# Side chains at an antibody interface with asl1434

Target, UPF0437 protein asl1434 from Nostoc sp.: MQVEETSIEEIQTKIKRLNSKAGQMKMDLHDLAEGLPTDYTQLMDVAAATYEIYRQLDELKQELKKLENAK

Starting antibody Fv (heavy chain H: and light chain L:, each numbered sequentially): VH: EVQLVESGAEVKKPGSSVKVSCKASGDTSDILILSWVRQAPGQGLEWMGGIITFIGKANYAQKFQGRVTITADESTSTAYMELSSLRSEDTAVYYCARVTRAPRRRRRLRAIMDVWGQGTTVTVSS VL: QSALTQPASVSGSLGQSVTISCTGSSSDVRLMSFISWYQQHPGKAPNLMIYDTDRASGVSNRFSGSKSGNTASLTISGLQAEDEADYYCSSFLSIRRFVFGGGTKLTVL

The two are predicted to dock like this:
């Protein structure tokens, strides 16, 4: 119980941090797109970073859901 | 508030390597991109490279390509810069800096280096 | 040699104004599209003062930035003793690529 609650708290903290990073990268991707074709060479890096943040968020949300359902 | 704290001063022999760390403290949710900048004694600032910490993808100034490696460990909120094949002209202060979106800019991605580490002195001597 | 050229030194008297220039050495218009200015006191890390034409948070309105053609300028009015420092312009080329000018030593007489 105490170990599971600590793990839930750790995952919730990671989700909060990743949501903040996701918001920033999403705005960067938006601004880059608005300026195209200028700076198109940044597209792959900015998009890859945005994709990776959301991929990890999805994994953490699924893990949190499993832990909360196991109570 | 974010702070960047670098590792302590180093004395190295020519031909060796140095690895400088840059640990972020405070609210690290704002740490996405870091640059490394060096300054030799009596000289100007020189951009070495930068990294998107979250994906570990770095880019380097051509001058340092092949000798510098920039990495990040998200679990410890720490970035690293390793410079190999050290020469006496690599004697410098090495800074890390947070790269962040410039305020009040829209329709163009623009960034600034707004938070700096205290600098790490690396001395290369025989 | 840096792609951004600054004078090696400038000087001015207390209470006067000085201007530090930063000129692109390339015809690439991207080089001068977004220039920032950093102040560095001896033994200290650089500190962001100006980005494009805007002041960074907490920076005195005595500092102003401007751009005309291939040259960006930092103007410091009402010079004070603490303004004596090195000043660097920097070009933003991408989120993982910056270039610095050679730096300008400001002496307050």
């Amino acid at each position: 119980m105490q170990v599971e609650e600590t793990s839930i708290e750790e995952i919730q903290t990671k989700i909060k941090r990743l949501n903040s990073k996701a918001g920033q990268m999403k705005m960067d991707l938006h601004d880059l797109a608005e300026g195209l074709p200028t700076d198109y060479t940044q597209l792959m890096d900015v998009a890859a970073a945005t994709y990776e943040i959301y991929r990890q968020l999805d994994e953490l949300k699924q893990e949190l859901k499993k832990l909360e359902n196991a109570k | 508030e974010v702070q960047l704290v670098e590792s302590g001063a180093e004395v190295k022999k020519p031909g060796s390597s140095v690895k400088v760390s840059c640990k972020a403290s405070g609210d690290t949710s704002d740490i996405l991109i870091l640059s490394w900048v060096r300054q030799a004694p009596g000289q100007g600032l020189e951009w070495m490279g930068g990294i998107i910490t979250f994906i570990g993808k770095a880019n380097y100034a051509q001058k340092f390509q092949g000798r510098v490696t920039i990495t990040a460990d998200e679990s410890t909120s720490t970035a690293y810069m390793e410079l190999s094949s050290l020469r006496s002209e690599d004697t410098a202060v090495y800074y890390c800096a947070r790269v962040t979106r410039a305020p009040r800019r829209r329709r163009r991605l623009r960034a600034i280096m707004d938070v700096w580490g205290q600098g790490t002195t690396v001395t290369v001597s025989s | 040699q840096s792609a951004l050229t600054q004078p090696a030194s400038v000087s001015g008297s207390l209470g006067q104004s000085v201007t530090i220039s930063c000129t692109g050495s390339s015809s690439d218009v991207r080089l001068m599209s977004f220039i920032s200015w950093y102040q560095q006191h001896p033994g200290k890390a650089p500190n962001l003062m100006i980005y494009d034409t805007d002041r960074a948070s907490g920076v005195s309105n005595r500092f102003s930035g401007s751009k005309s053609g291939n040259t960006a300028s930092l103007t410091i009015s009402g010079l004070q003793a603490e303004d004596e420092a090195d000043y660097y312009c920097s070009s933003f080329l991408s989120i993982r690529r910056f270039v610095f000018g050679g730096g300008t030593k400001l002496t307050v007489l």

Every structure and every effect on binding described here is computed rather than measured.

## The CDR3 loops and the target's aspartates

Problem: Is H:R101K + L:R96E best categorised as affinity-enhancing, affinity-reducing or affinity-neutral?

Solution: Affinity-reducing, by prediction. In the starting design, our first template, H:Arg101 forms salt bridges with target Asp28 and Asp31, and L:Arg96 with target Asp45. The mutant cannot be placed reliably on the target. Glutamate may repel Asp45, and lysine may span two carboxylates less well than arginine, but neither swap is tested alone.

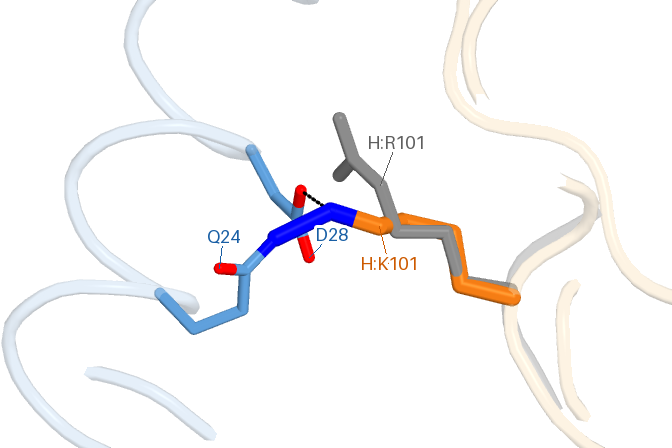
H:R101K near target Gln24 and Asp28, with the old binder laid onto the new pose (old side chain gray, new orange, target residues blue). Only one of the repeated predictions is pictured each time, with dashes for its possible hydrogen bonds; the text counts only contacts that most of the models share.

Problem: Does L:R96F favour binding or disfavour it?

Solution: It favours predicted binding, and this mutant becomes the template. The salt bridge to target Asp45 goes, and the phenylalanine finds no lasting partner here, while H:Arg104 gains a bridge to target Asp31. The old ion pair appears dispensable, and the benefit may be indirect.

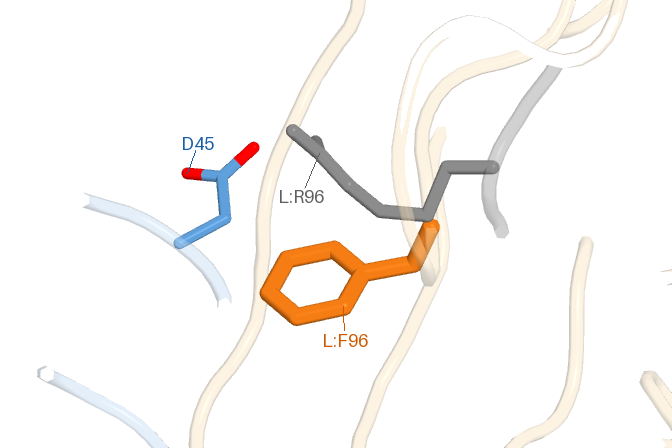
L:R96F beside target Asp45.

Problem: Would you expect H:R104E to loosen the binder's hold?

Solution: No, the modelled hold is about the same, and the template stays. Reversing this CDR-H3 charge removes the bridge to target Asp31, but H:Arg101 now packs against that aspartate and may compensate.

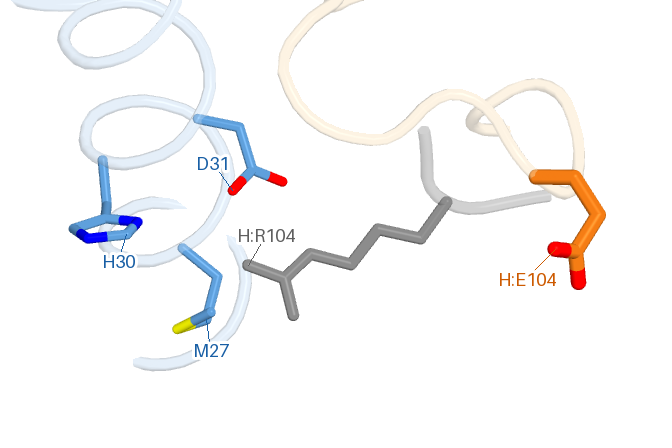
H:R104E with target Met27, His30 and Asp31.

## The CDR1 loops and their CDR3 neighbours

Problem: Is it true that H:S29F + H:L32D would leave binding unaffected?

Solution: No, predicted binding rises greatly, and both CDR-H1 swaps enter the template. H:Leu32 lay against target Lys21 and Met25; aspartate still packs against Lys21 and adds a salt bridge to it. H:Phe29 loses serine's backbone hydrogen bond to that lysine and makes no stable contact. Framework H:Glu74 also gains a bridge to target Arg17, while H:Arg101 loses its bridge to Asp31. Matching this basic patch with acids is a plausible explanation, though the swaps cannot be credited separately.

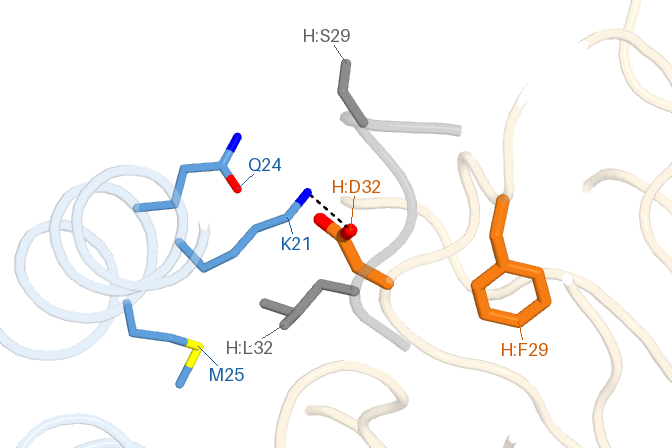
H:S29F + H:L32D with target Lys21, Gln24 and Met25.

Problem: Does H:A111F + L:R30G + L:F34Y represent an improvement in binding?

Solution: Yes, a slight predicted improvement, and all three are carried forward. With its added hydroxyl, L:Tyr34 hydrogen-bonds to and packs against target Asp39, where phenylalanine had no steady partner. L:Gly30 gives up arginine's packing against target Thr41, and H:Phe111 only grazes target Asp28. H:Arg110 loses its bridge to Asp39, so the small gain may reflect an exchange of contacts.

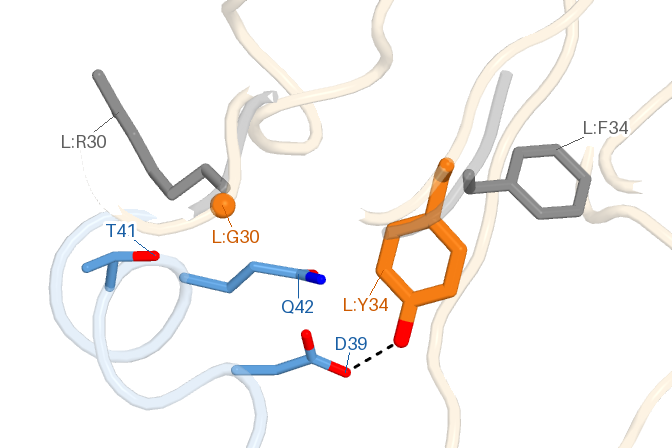
L:R30G + L:F34Y with target Asp39, Thr41 and Gln42.

Problem: Which category fits H:T100R: affinity-enhancing, affinity-reducing or affinity-neutral?

Solution: Affinity-neutral in the prediction, so the template keeps threonine. Neither side chain at this CDR-H3 position engages the target consistently. H:Arg101 regains its bridge to target Asp31 while H:Asp30 loses one to target Lys21, changes that may cancel.

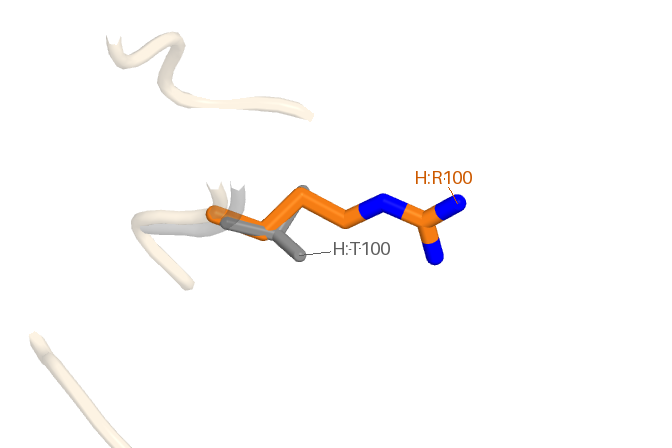
H:T100R, with no target residue near enough to draw.

Problem: Is binding favoured or disfavoured by L:I95G?

Solution: Disfavoured, the prediction says, and the swap is dropped. This CDR-L3 isoleucine packs against target Asp45, whereas glycine offers it a backbone hydrogen bond. That bond probably cannot repay the lost side-chain surface and the added flexibility of the loop.

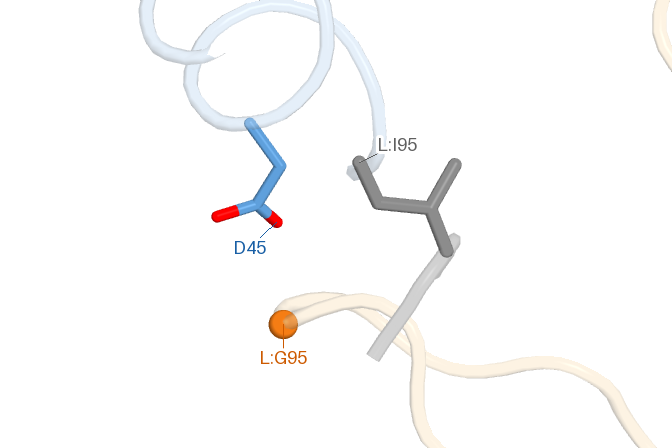
L:I95G by target Asp45, with the old binder laid onto the new pose.

Problem: Should H:I31F + H:R110F loosen the hold on the target?

Solution: No, the computed hold tightens slightly, and the mutant becomes the template. Neither position has a persistent target contact before or after, so direct contacts do not explain the gain. Elsewhere, H:Arg101 recovers its bridge to target Asp31 and H:Arg108 settles against target Thr38, while H:Asp30 loses its bridge to target Lys21.

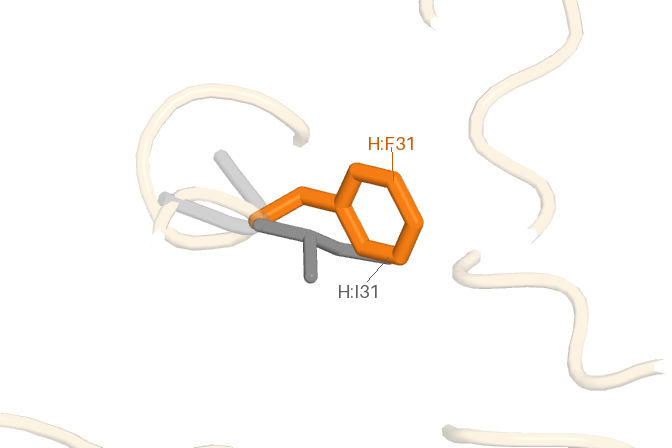
H:I31F, with no target residue close enough to show.

## CDR-H2 and the CDR3 loops along the helices

Problem: Would H:I55M + H:R107N leave binding as it is?

Solution: No, predicted binding drops sharply, and the template stands. H:Ile55 in CDR-H2 nestles against target Ala49, Glu52, Ile53 and Gln56, with a backbone hydrogen bond to Gln56. Methionine meets Ala48, Ala49 and Glu52 instead, the pose shifts, and H:Phe54 leaves target Lys21. H:Asn107 retains arginine's packing against target Glu34, which makes the loss of the compact, branched isoleucine the likelier cause.

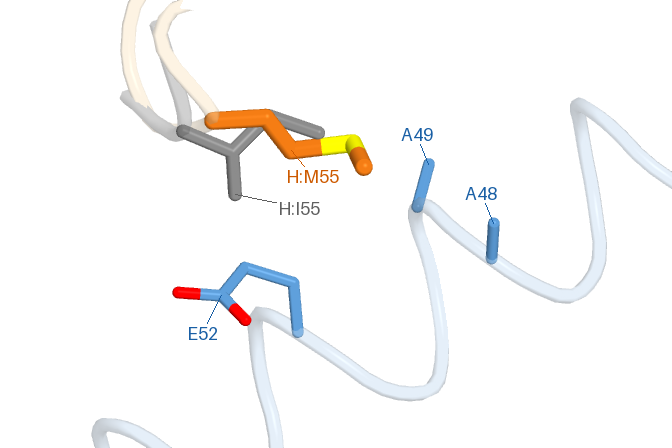
H:I55M with target Ala48, Ala49 and Glu52, the old binder laid onto the new pose.

Problem: Is the H:F111Y mutant an improvement in binding?

Solution: No; predicted binding is neither better nor worse, and phenylalanine stays. Tyrosine turns a glancing contact with target Asp28 into a hydrogen bond, while H:Asp32 loses its packing against target Lys21. A new hydrogen bond may yield little when both partners must give up water to form it.

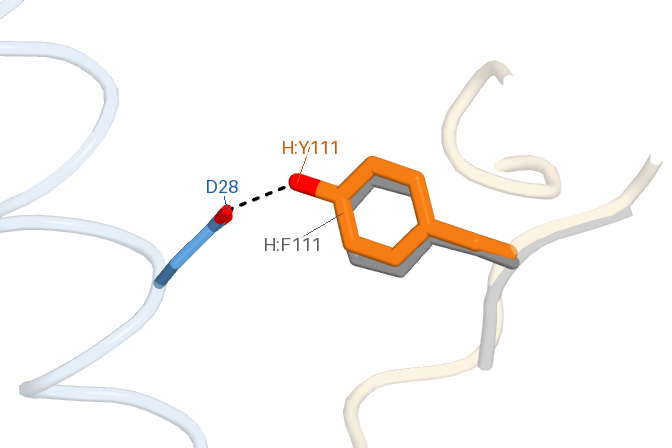
H:F111Y beside target Asp28.

Problem: How would you categorise H:I55N + L:S94G: affinity-enhancing, affinity-reducing or affinity-neutral?

Solution: Strongly affinity-reducing, as computed, and neither swap is kept. Of isoleucine's partners, the polar H:Asn55 retains only target Glu52. L:Ser94 packed against target Gln42 and Asp45 and hydrogen-bonded to the latter; glycine merely brushes Gln42. Two separate patches lose contacts, and both may contribute.

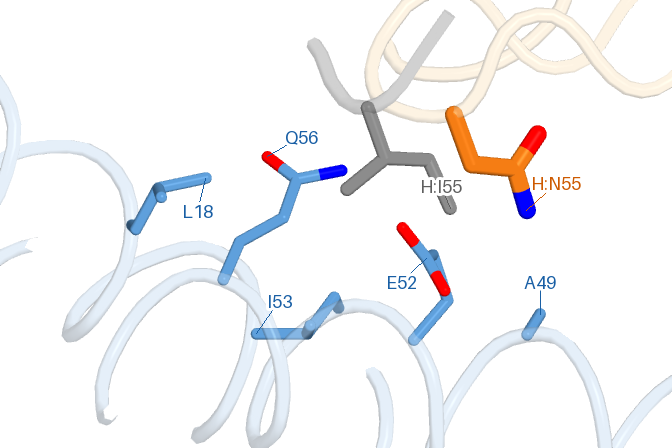
H:I55N with target Leu18, Ala49, Glu52, Ile53 and Gln56.

Problem: Does H:R107H + L:L93T favour or disfavour binding?

Solution: It disfavours modelled binding, so the template is unchanged. H:His107 keeps the packing against target Glu34 and adds a hydrogen bond, while L:Thr93 loses only a faint touch on target Gln42. These local changes explain little. The cost may lie elsewhere, as H:Leu109 loses its backbone hydrogen bond to Gln42 and L:Val29 leaves target Thr41.

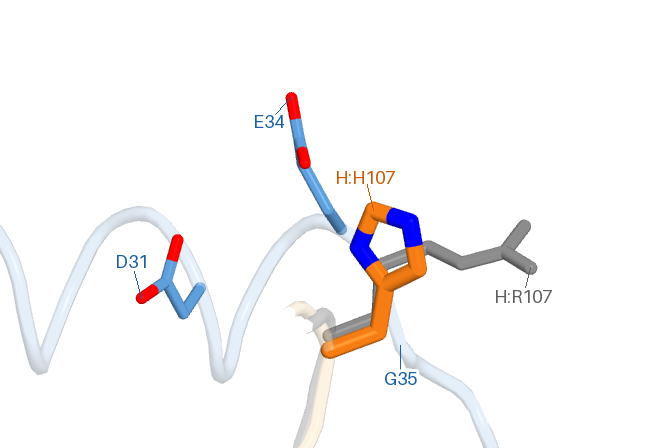
H:R107H with target Asp31, Glu34 and Gly35.

Problem: Would you expect a looser hold from H:R107G?

Solution: No, the predicted hold is essentially unchanged, and the template keeps arginine. Packing against target Glu34 gives way to marginal contact with Asp31, Glu34 and Gly35. Salt bridges from H:Asp30 to target Lys21 and from H:Arg104 to target Asp31 may compensate. The arginine seems dispensable, so its removal alone is unlikely to explain the earlier losses involving this position.

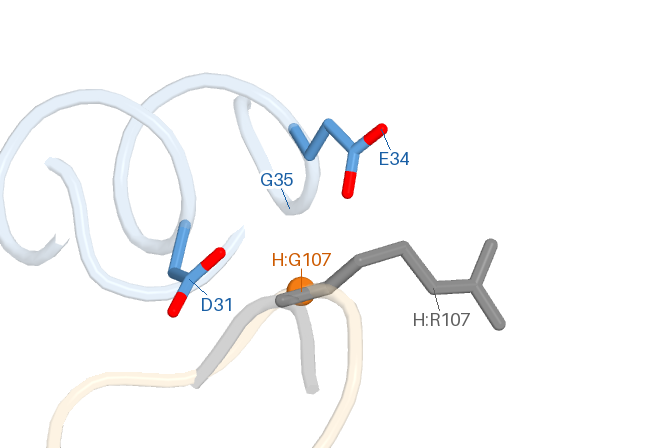
H:R107G with target Asp31, Glu34 and Gly35.

Problem: Is it true that binding would be unaffected by H:I55F + H:R106K?

Solution: No, computed binding drops, and the mutant is set aside. H:Phe55 preserves most of isoleucine's contacts but no longer packs against target Gln56, and neither residue at H:106 holds the target. Meanwhile H:Asp32 and H:Phe54 both lose their contacts with target Lys21. The larger ring may unsettle that neighbouring patch, suggesting that shape matters here as well as hydrophobicity.

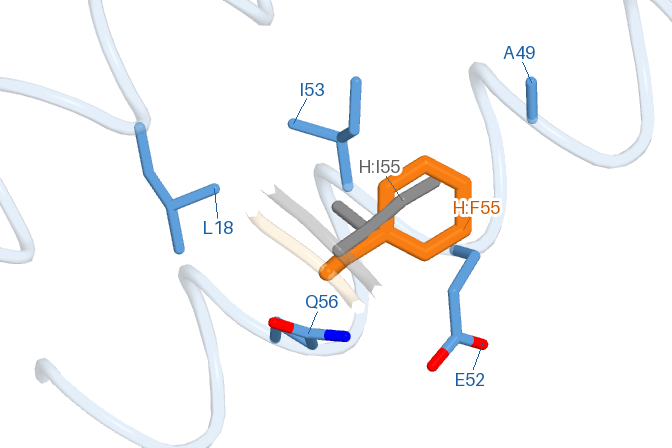
H:I55F with target Leu18, Ala49, Glu52, Ile53 and Gln56.

## The light chain and CDR-H3, from target Asp28 to Val46

Problem: Does L:S33D + L:S94G improve on the template's binding?

Solution: No, it is a slight predicted regression and is not adopted. L:Ser33 only skimmed target Asp39, and aspartate brings a like charge close to it. L:Gly94 again loses serine's hydrogen bond to target Asp45, and L:Ile95 and L:Phe96, which both pack there in the template, stop doing so. Either repulsion or the lost contacts could be responsible.

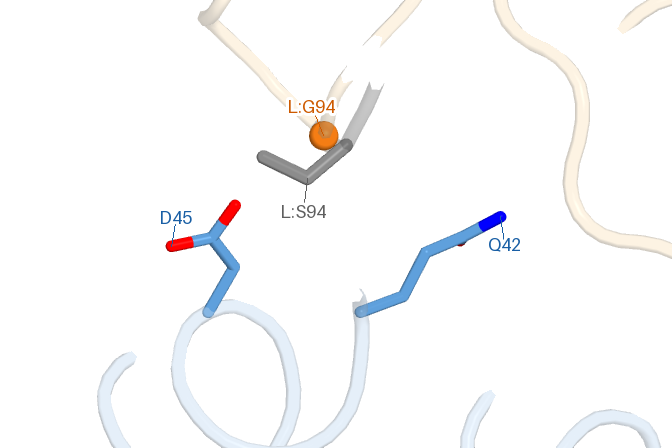
L:S94G with target Gln42 and Asp45.

Problem: Is H:R101Y + H:R106K + L:F96K affinity-enhancing, affinity-reducing or affinity-neutral?

Solution: Strongly affinity-reducing, by prediction, and the template remains. No dependable pose emerges, so the new contacts are unknown. Tyrosine cannot reproduce the salt bridges from H:Arg101 to target Asp28 and Asp31, and L:Lys96 replaces a ring that lay against target Asp45; H:Arg106 had no regular partner. Both mutants lacking H:Arg101 lose a clear pose, which suggests it is an anchor, although both also alter L:96.

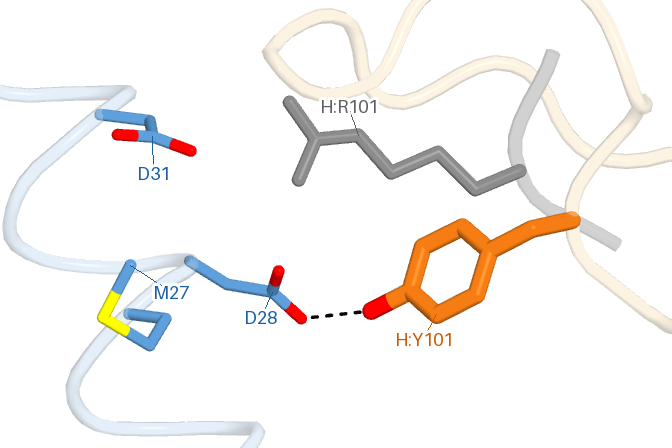
H:R101Y with target Met27, Asp28 and Asp31.

Problem: Does L:S33N + L:F92Q + L:L93S work for binding or against it?

Solution: Against it, in the prediction, and none of the swaps is kept. L:Phe92 rests on target Gln42, which glutamine scarcely reaches. L:Asn33 and L:Ser93 lose their predecessors' faint contacts with target Asp39 and Gln42, and H:Leu109 loses its backbone hydrogen bond to Gln42. Making two hydrophobic CDR-L3 residues polar may weaken the surface that cradles this glutamine.

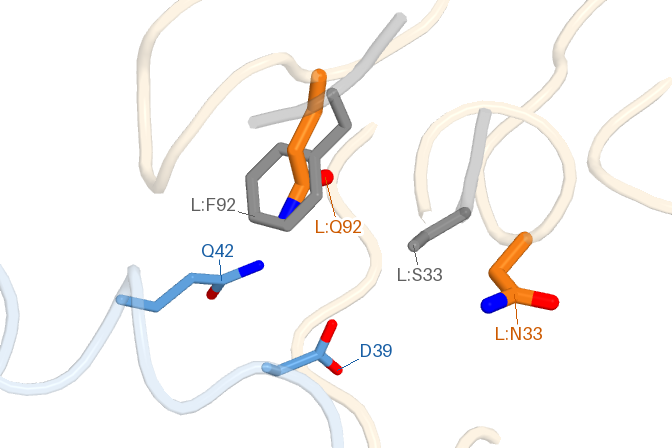
L:S33N + L:F92Q with target Asp39 and Gln42.

Problem: Would you expect H:I52L + H:L109Y + L:R97K to loosen the binder's hold?

Solution: Yes, the modelled hold loosens, and the template is retained. L:Arg97 hydrogen-bonds to the backbone of target Thr41 and bridges to Asp45; lysine, despite its equal charge, does neither. H:Tyr109 keeps leucine's packing against target Asp28 and Leu32 and extends it to Gln42 and Val46, but loses the backbone hydrogen bond to Gln42. Both residues at H:52 just graze target Ala49. The lost polar contacts probably outweigh the extra packing.

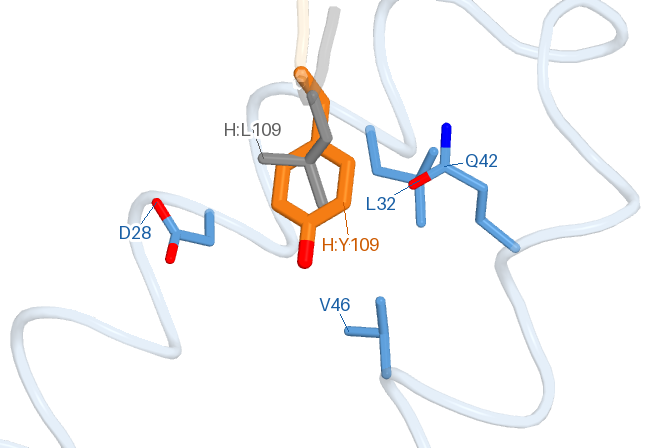
H:L109Y with target Asp28, Leu32, Gln42 and Val46.

## The whole interface

The best design carries H:S29F + H:I31F + H:L32D + H:R110F + H:A111F + L:R30G + L:F34Y + L:R96F and is predicted to bind far better than the starting antibody.

Its sequence: VH: EVQLVESGAEVKKPGSSVKVSCKASGDTFDFDILSWVRQAPGQGLEWMGGIITFIGKANYAQKFQGRVTITADESTSTAYMELSSLRSEDTAVYYCARVTRAPRRRRRLFFIMDVWGQGTTVTVSS VL: QSALTQPASVSGSLGQSVTISCTGSSSDVGLMSYISWYQQHPGKAPNLMIYDTDRASGVSNRFSGSKSGNTASLTISGLQAEDEADYYCSSFLSIFRFVFGGGTKLTVL

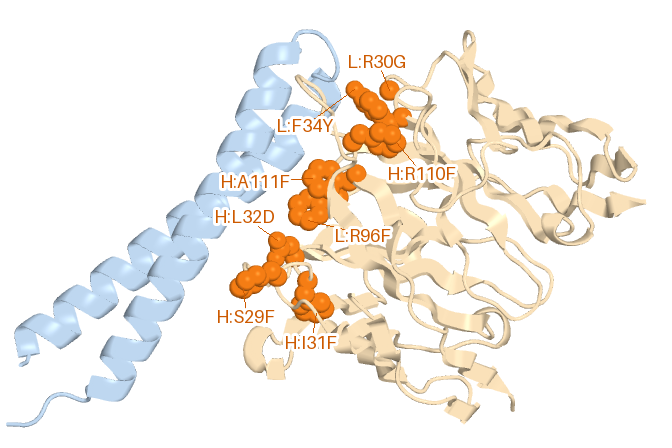
The final complex, with the target pale blue, the binder pale orange and the side chains that differ from the start as orange spheres.

The predictions favour acids facing the target's basic patch, with H:Asp32 at Lys21 and H:Glu74 at Arg17. Beside them they favour hydrophobic packing: H:Phe54 against target Leu18, Lys21 and Ile53, and the branched H:Ile55 against Ala49, Glu52, Ile53 and Gln56. Mutants with methionine, asparagine or phenylalanine at H:55 all fare worse, though each carries a second swap.

On the target's acidic side, they favour H:Arg101 at Asp28 and Asp31, L:Arg97 at Asp45, and hydroxyl groups from L:Tyr34 at Asp39 and L:Ser94 at Asp45. Hydrophobic residues complete the fit, with H:Leu109 on target Asp28 and Leu32, L:Phe92 on Gln42, and L:Ile95 and L:Phe96 around Asp45.

They argue against glycine at L:95 and, less certainly because the swaps come in groups, against glycine at L:94, polar residues at L:92 and L:93, an acid beside target Asp39, and lysine in place of H:Arg101 or L:Arg97. H:Arg104 and H:Arg107 appear replaceable, and an added hydrogen bond does not by itself ensure better predicted binding.